# Shaping a Minibinder for Protein Yippee-like

The binder covers a surface of Protein yippee-like, from Protostomia, made of two loops and the strands beside them. One loop offers its backbone for hydrogen bonding, the other presents hydrophobic side chains, and the strands contribute a mixture of nonpolar and charged groups.

Target sequence: MGRTFLTHMGGIRIYSCANCETPLTNRAELISTRFTGATGRAFLFDKVVNIGFSEVQDRVMLTGRHMVRDVSCKNCGAKLGWIYEFANEESQRYKEGKVILERALVTESEGFEENPPPPPKPTPFPNMPQHIQ

Starting minibinder, 84 residues: GGSSILEKFEAPSPEEFRKILEYDREYQDKEQDMQILAYLLEYGSEELKEIIREVRPDLVEEIYERLKNDPEFQARYRAFAARQ

This is the structural model for those sequences.
Amino acid sequence: MGRTFLTHMGGIRIYSCANCETPLTNRAELISTRFTGATGRAFLFDKVVNIGFSEVQDRVMLTGRHMVRDVSCKNCGAKLGWIYEFANEESQRYKEGKVILERALVTESEGFEENPPPPPKPTPFPNMPQHIQ
Amino acid sequence: GGSSILEKFEAPSPEEFRKILEYDREYQDKEQDMQILAYLLEYGSEELKEIIREVRPDLVEEIYERLKNDPEFQARYRAFAARQ
């Protein structure tokens, strides 16, 4: 069996899988801390790497119909959060293609700024969350 | 202030509503949910209000605190409620 191919995004604040320490994303990609998952608080990120996806799930939420997939660590298979595939309500479409990682299922660590800075994130709405320290 | 607020909320059946609230620990935008729940605590059927108080007493407490003490939440809630 060949080795699992992993990607590293760089950055100085790295979020990694709590189970196997595989790097997933960095604080520059963080969009919002106002989400909730099964383990508690959850963070919405613009770009996350080294993840796999479940089958799609059709969910009816207070904010309308959504389709989501559970997200797992590509290296160890641990569940990490979910991705929004579709949101029926226009006001919810900003989440499509974005990944939630549950705070309890990841760890944050120091990285190095070895790569060019990531591109500026789009500003989807005026109340964009502040970066988490 | 984003533009993520629903124009109108249509309540599901009490049975579906209970299931949605039991899953509000997953896949949820908490700020939007709290505005919807605040609306239902004021204007919803007694059955829906009882479900909210039973399943998420923690959110009920937070909603009343913010309605009392958070002017930004108050303004968003009043705009939301006026559209219903």
């Amino acid at each position: 069996m060949g080795r699992t191919f992993l990607t590293h995004m760089g950055g100085i604040r790295i979020y990694s899988c709590a189970n196997c320490e595989t790097p997933l994303t960095n604080r520059a990609e963080l969009i919002s801390t106002r989400f909730t998952g099964a383990t508690g608080r959850a963070f919405l990120f613009d770009k996350v790497v080294n993840i796999g996806f479940s089958e799609v799930q059709d969910r009816v939420m207070l904010t309308g119909r959504h389709m989501v997939r559970d997200v797992s660590c590509k290296n160890c298979g641990a569940k990490l959060g979910w991705i929004y595939e579709f949101a029926n309500e226009e006001s919810q479409r900003y989440k499509e293609g974005k990944v939630i990682l549950e705070r309890a299922l990841v760890t944050e660590s120091e990285g190095f700024e070895e790569n060019p800075p990531p591109p500026p994130k789009p500003t989807p709405f005026p109340n964009m969350p502040q970066h988490i320290q | 202030g984003g533009s993520s607020i629903l124009e109108k909320f249509e309540a599901p059946s009490p049975e579906e509503f209970r299931k949605i609230l039991e899953y509000d620990r997953e896949y949820q935008d908490k700020e939007q949910d709290m505005q919807i729940l605040a609306y239902l605590l004021e204007y919803g059927s007694e059955e829906l209000k009882e479900i909210i108080r039973e399943v998420r007493p923690d959110l009920v407490e937070e909603i009343y605190e913010r309605l009392k003490n958070d002017p930004e939440f108050q303004a968003r809630y009043r705009a939301f409620a006026a559209r219903q």

At the outset, binder residues Phe9, Phe17, Ile20, Asp33, Ile36 and Leu37 gather around target Leu62. The segment joining the binder's first two helices runs along target Arg34 to Ala38 and sets binder Tyr27 against target Arg59, Met61, Val68 and Trp82.

All structures and changes in binding described here come from computation rather than experiment. Each design is compared with its parent, the best design up to that point.

## Design 1: Y27L + L37V

With Y27L + L37V, predicted affinity is lower. In the parent, binder Tyr27 supplements its packing with a hydrogen bond to target Asp70, which leucine cannot make, while binder Leu37 rests on target Leu62, which a shorter valine may reach less well. Either loss could matter, but the variant cannot be placed reliably on the target. The starting design remains the parent.

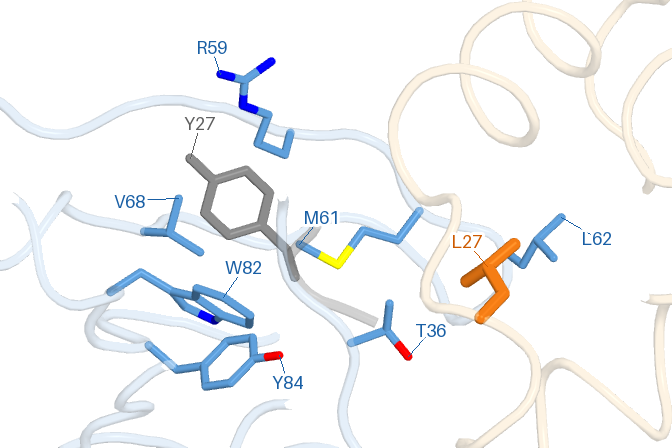
Y27L overlaid on the parent's pose, with the old side chain in gray, the new one in orange and target residues, including Arg59, Met61 and Trp82, in blue. Dashes in these pictures mark polar contacts in a single prediction; the text counts only contacts that most of the models share.

## Design 2: E26Q + Q35L

The pair E26Q + Q35L is expected to enhance affinity. Binder Gln26 lies against target Gly37 and Ala38 as the glutamate did, and binder position 35 has no lasting contact before or after. Binder Tyr27 even loses a backbone hydrogen bond to target Tyr84, so the contacts do not explain the gain. Removing a charge or stabilizing the second helix with leucine might help. Both mutations are carried forward.

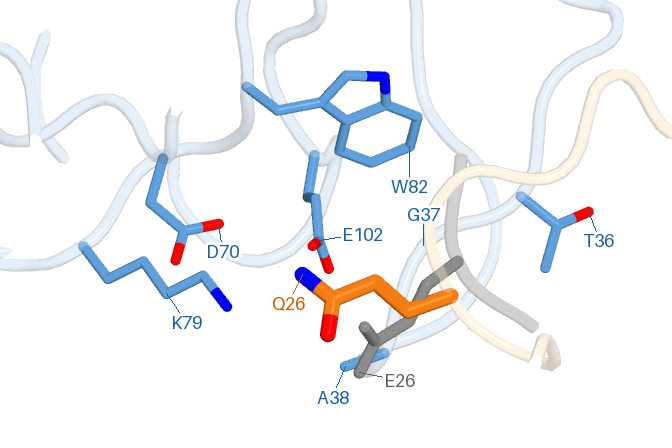
E26Q beside target Thr36, Gly37 and Ala38.

## Design 3: S4P + Q28G

Combining S4P + Q28G gives weaker predicted binding. In the parent, binder Ser4 touches target Tyr94, and binder Gln28 shares a backbone hydrogen bond with target Thr36. Proline restricts a backbone whereas glycine loosens it, but without a dependable model of the complex their effects cannot be separated here. The parent is kept.

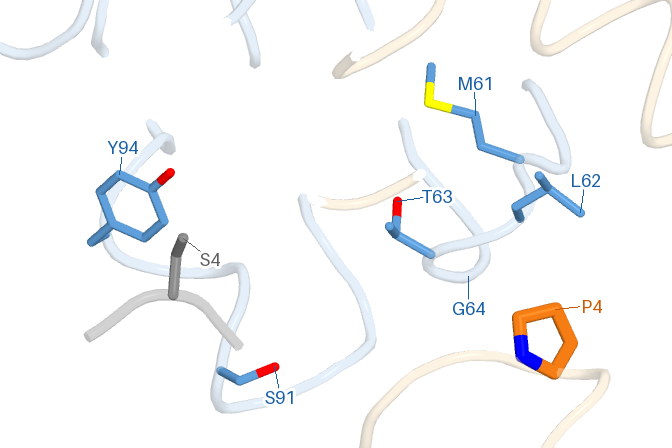
S4P superimposed on the parent's pose, with target Leu62, Thr63 and Tyr94.

## Design 4: Y27Q + I36V

For Y27Q + I36V, predicted affinity is much lower. Glutamine removes the binder's aromatic ring from target Arg59, Met61, Val68 and Trp82, and valine shortens a side chain that meets target Leu62 and Thr63. Thinner packing at both sites is a plausible cause, although the variant's bound arrangement is uncertain. Neither mutation is retained.

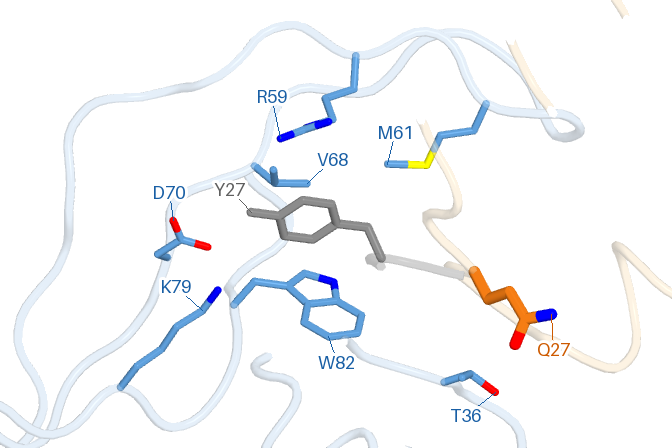
Y27Q laid onto the parent's pose among target Arg59, Met61, Val68, Asp70 and Trp82.

## Design 5: Y23T + D24S

Y23T + D24S makes predicted binding much stronger. In the parent's first helix, Tyr23 has no persistent contact and Asp24 only grazes target Met61. Neither replacement engages the target steadily, but binder Phe9 now settles against target Leu62. The benefit may therefore be indirect, with smaller side chains and one less charge letting the helix sit better. The credit belongs to the pair, and this design becomes the parent.

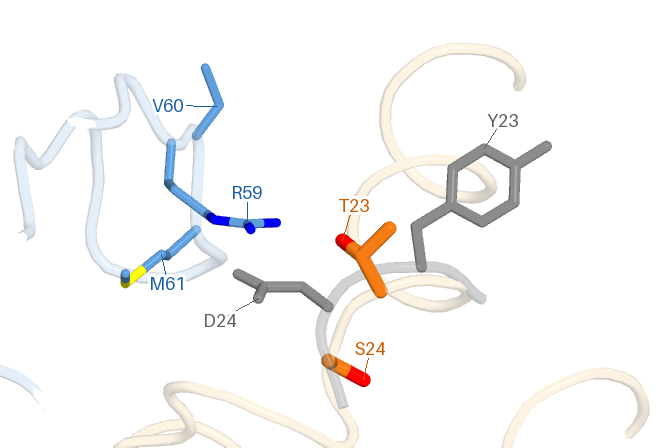
Y23T + D24S with target Arg59, Val60 and Met61.

## Design 6: K30R

The single mutation K30R is expected to reduce affinity sharply. Binder Arg30 preserves both the positive charge and the backbone hydrogen bond to target Arg34. However, neighboring binder Glu31 loses its salt bridge to that residue, and binder Phe9 leaves target Leu62. The bulkier guanidinium group may disturb the arrangement around the target's own arginine. Lysine stays.

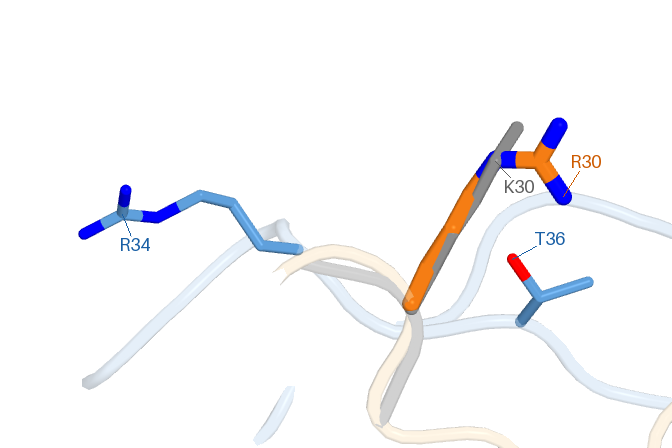
K30R next to target Arg34 and Thr36.

## Design 7: L21E + L37I

After L21E + L37I, predicted binding is much weaker. Both binder leucines press on target Leu62 in the parent. Glutamate would bring a charge into this hydrophobic cluster, and isoleucine would change its shape by branching nearer the backbone. No trustworthy pose emerges to distinguish these possibilities, and both leucines remain.

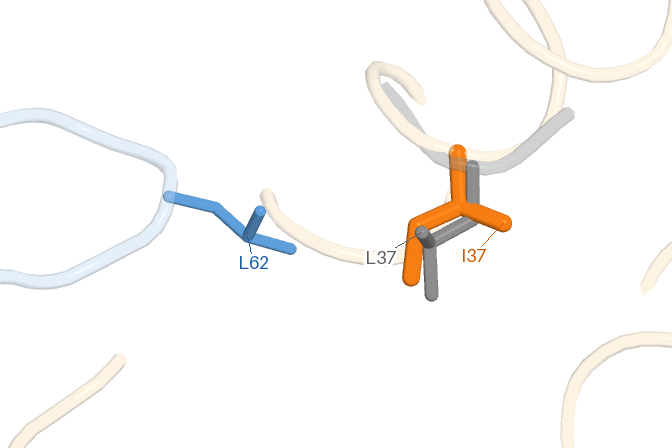
L37I overlaid on the parent's pose beside target Leu62.

## Design 8: Q28G

With Q28G alone, predicted affinity is much higher. Binder Gly28 gives up the glutamine's packing against target Thr36 but keeps the backbone hydrogen bond. Binder Ile5 and Asp29 gain contacts with target Leu62 and Thr63, respectively, while binder Phe17 leaves target Leu62 and binder Gln26 leaves target Ala38.

Glycine allows backbone angles that are costly for other residues, so it may let the loop follow the target with less strain. The result also points to S4P as the likelier liability in design 3, although the parents differ. Q28G is carried forward.

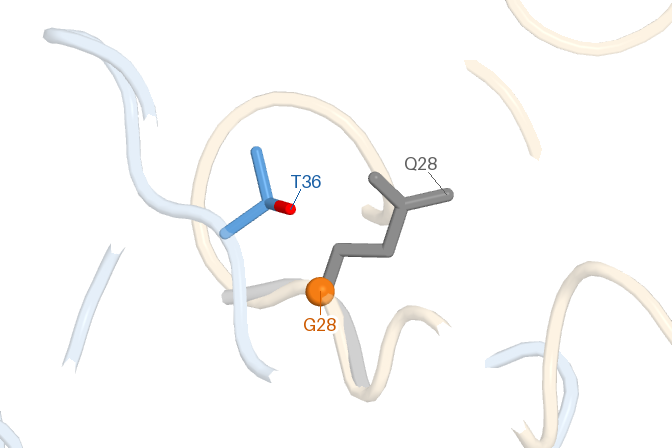
Q28G alongside target Thr36.

## Design 9: Y27M

Y27M lowers predicted affinity. Binder Met27 still contacts target Arg59, Met61, Val68 and Trp82, but the hydrogen bond to target Asp70 disappears, suggesting that tyrosine supplies more than hydrophobic bulk. Other shifts may contribute: binder Asp29 leaves target Thr63, and binder Arg66 approaches the similarly charged target Arg34. A new backbone hydrogen bond from binder Gln26 to target Ala38 apparently does not compensate, and tyrosine is retained.

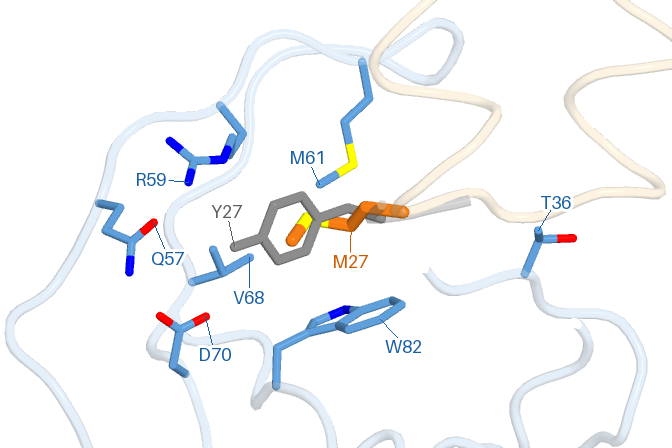
Y27M among target Arg59, Met61, Val68, Asp70 and Trp82.

## Design 10: R25H

The mutation R25H leads to far weaker predicted binding. Binder Arg25 makes a backbone hydrogen bond with target Ala38, whereas histidine merely brushes target Thr36 to Ala38. Binder Ile5 and Leu21 also lose target Leu62, and binder Tyr27 loses target Val68 while gaining a hydrogen bond to target Arg59. A side chain can influence where its backbone lies, and histidine may shift the first helix enough to disturb several sites. The parent stands.

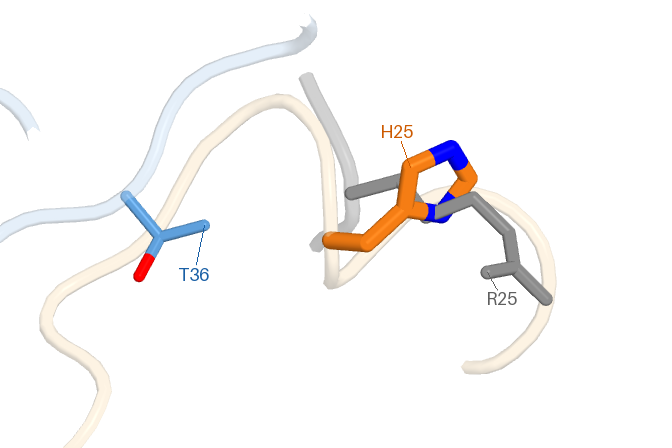
R25H near target Thr36.

## Design 11: K8R + D33F

Together, K8R + D33F are expected to reduce affinity greatly. Binder Lys8 has no stable target partner in the parent, while binder Asp33 lies against target Leu62. Phenylalanine suits a leucine neighbor chemically, but its ring may be too large for this space. That inference is tentative, since two residues change and the complex is not reliably modelled. Both mutations are discarded.

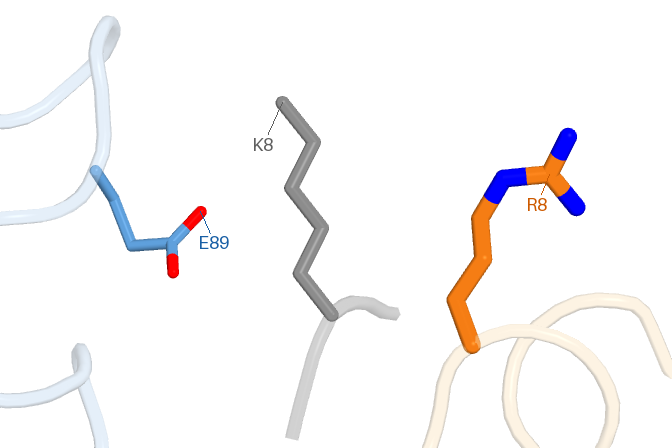
K8R superimposed on the parent's pose, with target Glu89.

## Design 12: G2N + Q32Y

For G2N + Q32Y, predicted affinity is far lower. Binder Tyr32 meets target Thr63 as the glutamine did, and binder Asn2 makes only glancing contact with target Glu89. Binder Glu7 now also lies near that glutamate. Repulsion between the two acids could contribute, but it cannot be traced to either mutation alone. The parent is unchanged.

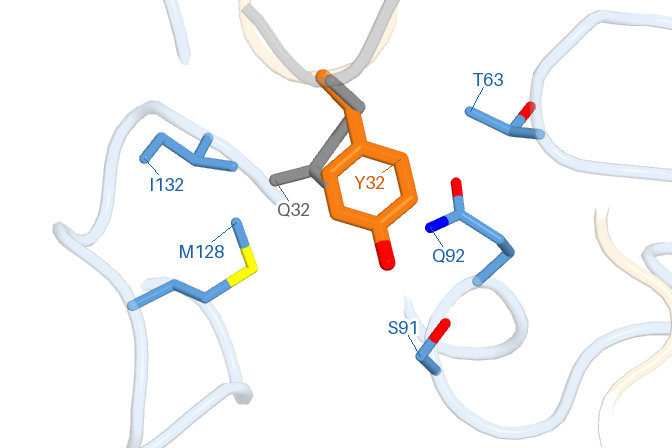
Q32Y with target Thr63, Ser91 and Gln92.

## Design 13: I20K

Introducing I20K weakens predicted binding substantially. Binder Lys20 reaches the same target residues as isoleucine, namely Val60, Met61 and Leu62, but placing a charge against these nonpolar groups probably costs it favorable interactions with water. Binder Phe17 also replaces binder Ile5 against target Leu62, and binder Asp29 loses target Thr63. Isoleucine is kept.

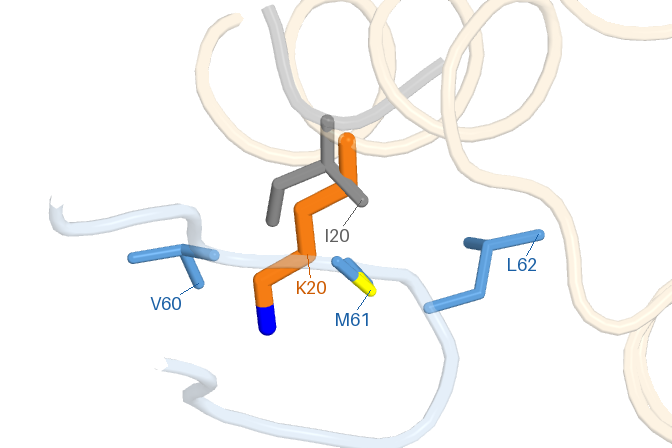
I20K against target Val60, Met61 and Leu62.

## Design 14: E31Y + D33W

E31Y + D33W yields much lower predicted affinity. Tyrosine cannot reproduce the salt bridge from binder Glu31 to target Arg34, and tryptophan puts a large ring where binder Asp33 meets target Leu62. The binding geometry is unresolved, but crowding at binder position 33 would fit both this result and design 11. Neither mutation is adopted.

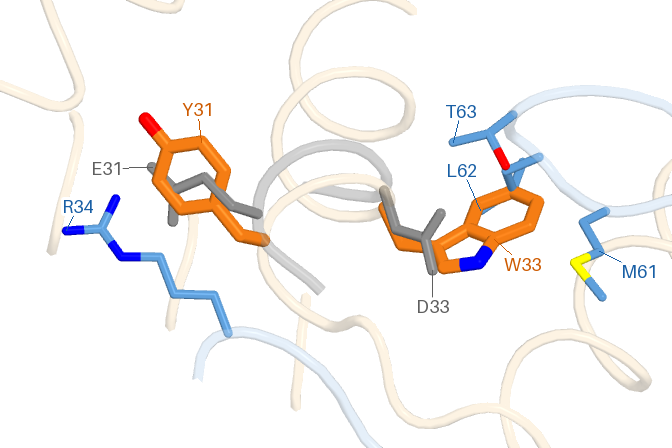
E31Y + D33W laid onto the parent's pose, with target Arg34, Met61, Leu62 and Thr63.

## Design 15: G1N + E31Q

With G1N + E31Q, predicted binding is essentially unchanged. Binder position 1 still has no steady partner, and binder Gln31 continues to lie against target Arg34 without the salt bridge. Elsewhere, binder Lys8 gains a salt bridge to target Glu89, and binder Ile5 loses target Leu62. The original bridge may be dispensable, or the new one may offset its loss. With no advantage gained, the parent stays.

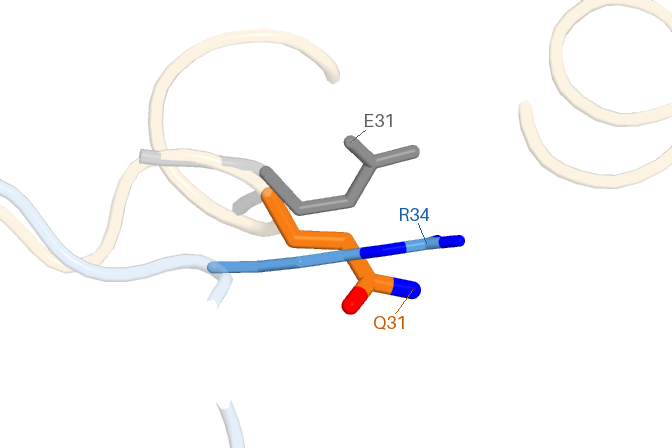
E31Q beside target Arg34.

## Design 16: Y27P

Y27P is expected to reduce affinity markedly. Proline has neither the reach to cover target Arg59, Met61, Val68 and Trp82 nor a hydroxyl for target Asp70, and it also constrains the binder's loop. Although the variant has no well-defined placement, the result agrees with the other designs lacking this tyrosine, which is again retained.

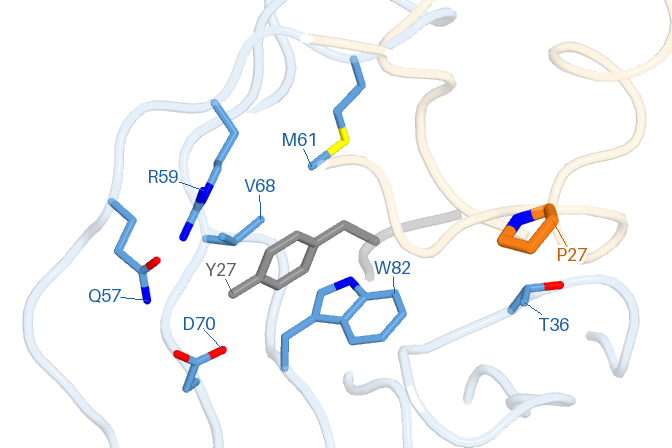
Y27P overlaid on the parent's pose among target Arg59, Met61, Val68, Asp70 and Trp82.

## Design 17: L21Y + E31S

After L21Y + E31S, predicted binding is far weaker. Tyrosine is larger and more polar than binder Leu21, which rests on target Leu62, and serine lacks the length and charge that binder Glu31 presents to target Arg34. Since design 15 tolerates losing that charge, disturbed packing at one or both sites seems the likelier cause. The new contacts cannot be assigned with confidence, and the parent is kept.

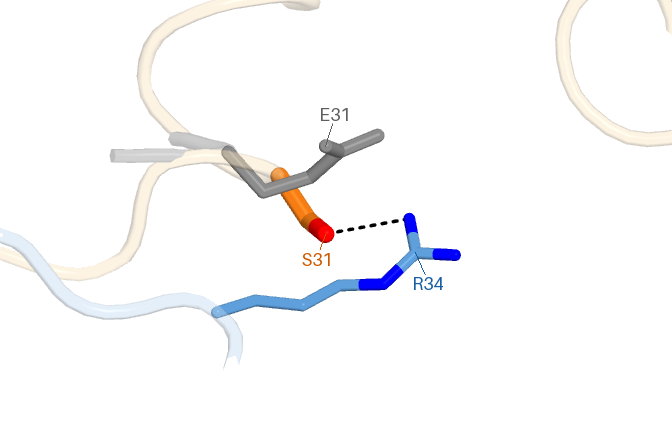
E31S with target Arg34.

## What the target wants from a binder

The best design overall is design 8, which carries Y23T + D24S + E26Q + Q28G + Q35L. Its interface is confidently modelled, and its predicted affinity is much higher than that of the starting design.

Final sequence: GGSSILEKFEAPSPEEFRKILETSRQYGDKEQDMLILAYLLEYGSEELKEIIREVRPDLVEEIYERLKNDPEFQARYRAFAARQ

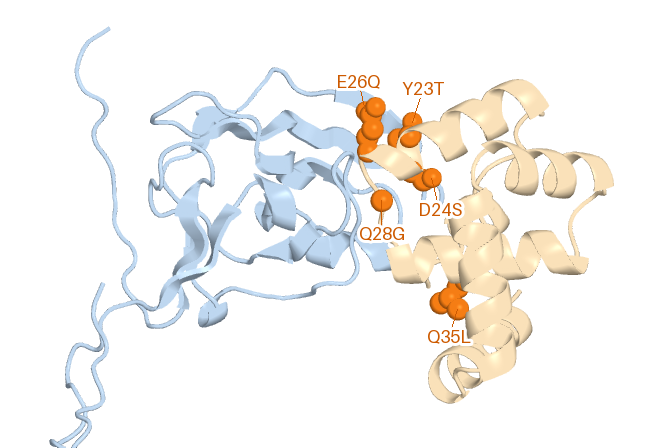
The whole final complex, with the target in pale blue, the binder in pale orange and the side chains that differ from the start as orange spheres.

The predictions favor tyrosine at binder position 27, where one side chain both covers target Arg59, Met61, Val68 and Trp82 and hydrogen bonds to target Asp70. Around target Leu62, they favor the aliphatic binder residues Ile20, Leu21, Ile36 and Leu37, together with the compact Asp33. Lysine at binder position 20 is disfavored on its own. The evidence against charge or bulk at 21, large rings at 33 and shorter or reshaped side chains at 36 and 37 comes only from paired mutations.

Along target Arg34 to Ala38, the models favor backbone hydrogen bonds from binder Arg25, Gly28 and Lys30. Side chains still matter here: glycine is preferred to glutamine at 28, while histidine at 25 and arginine at 30 are best avoided. Binder position 31 appears to accept either glutamate or glutamine. Overall, the predictions favor preserving the tyrosine and the hydrophobic cluster while using smaller or uncharged residues nearby, as at binder positions 23, 24, 26 and 28.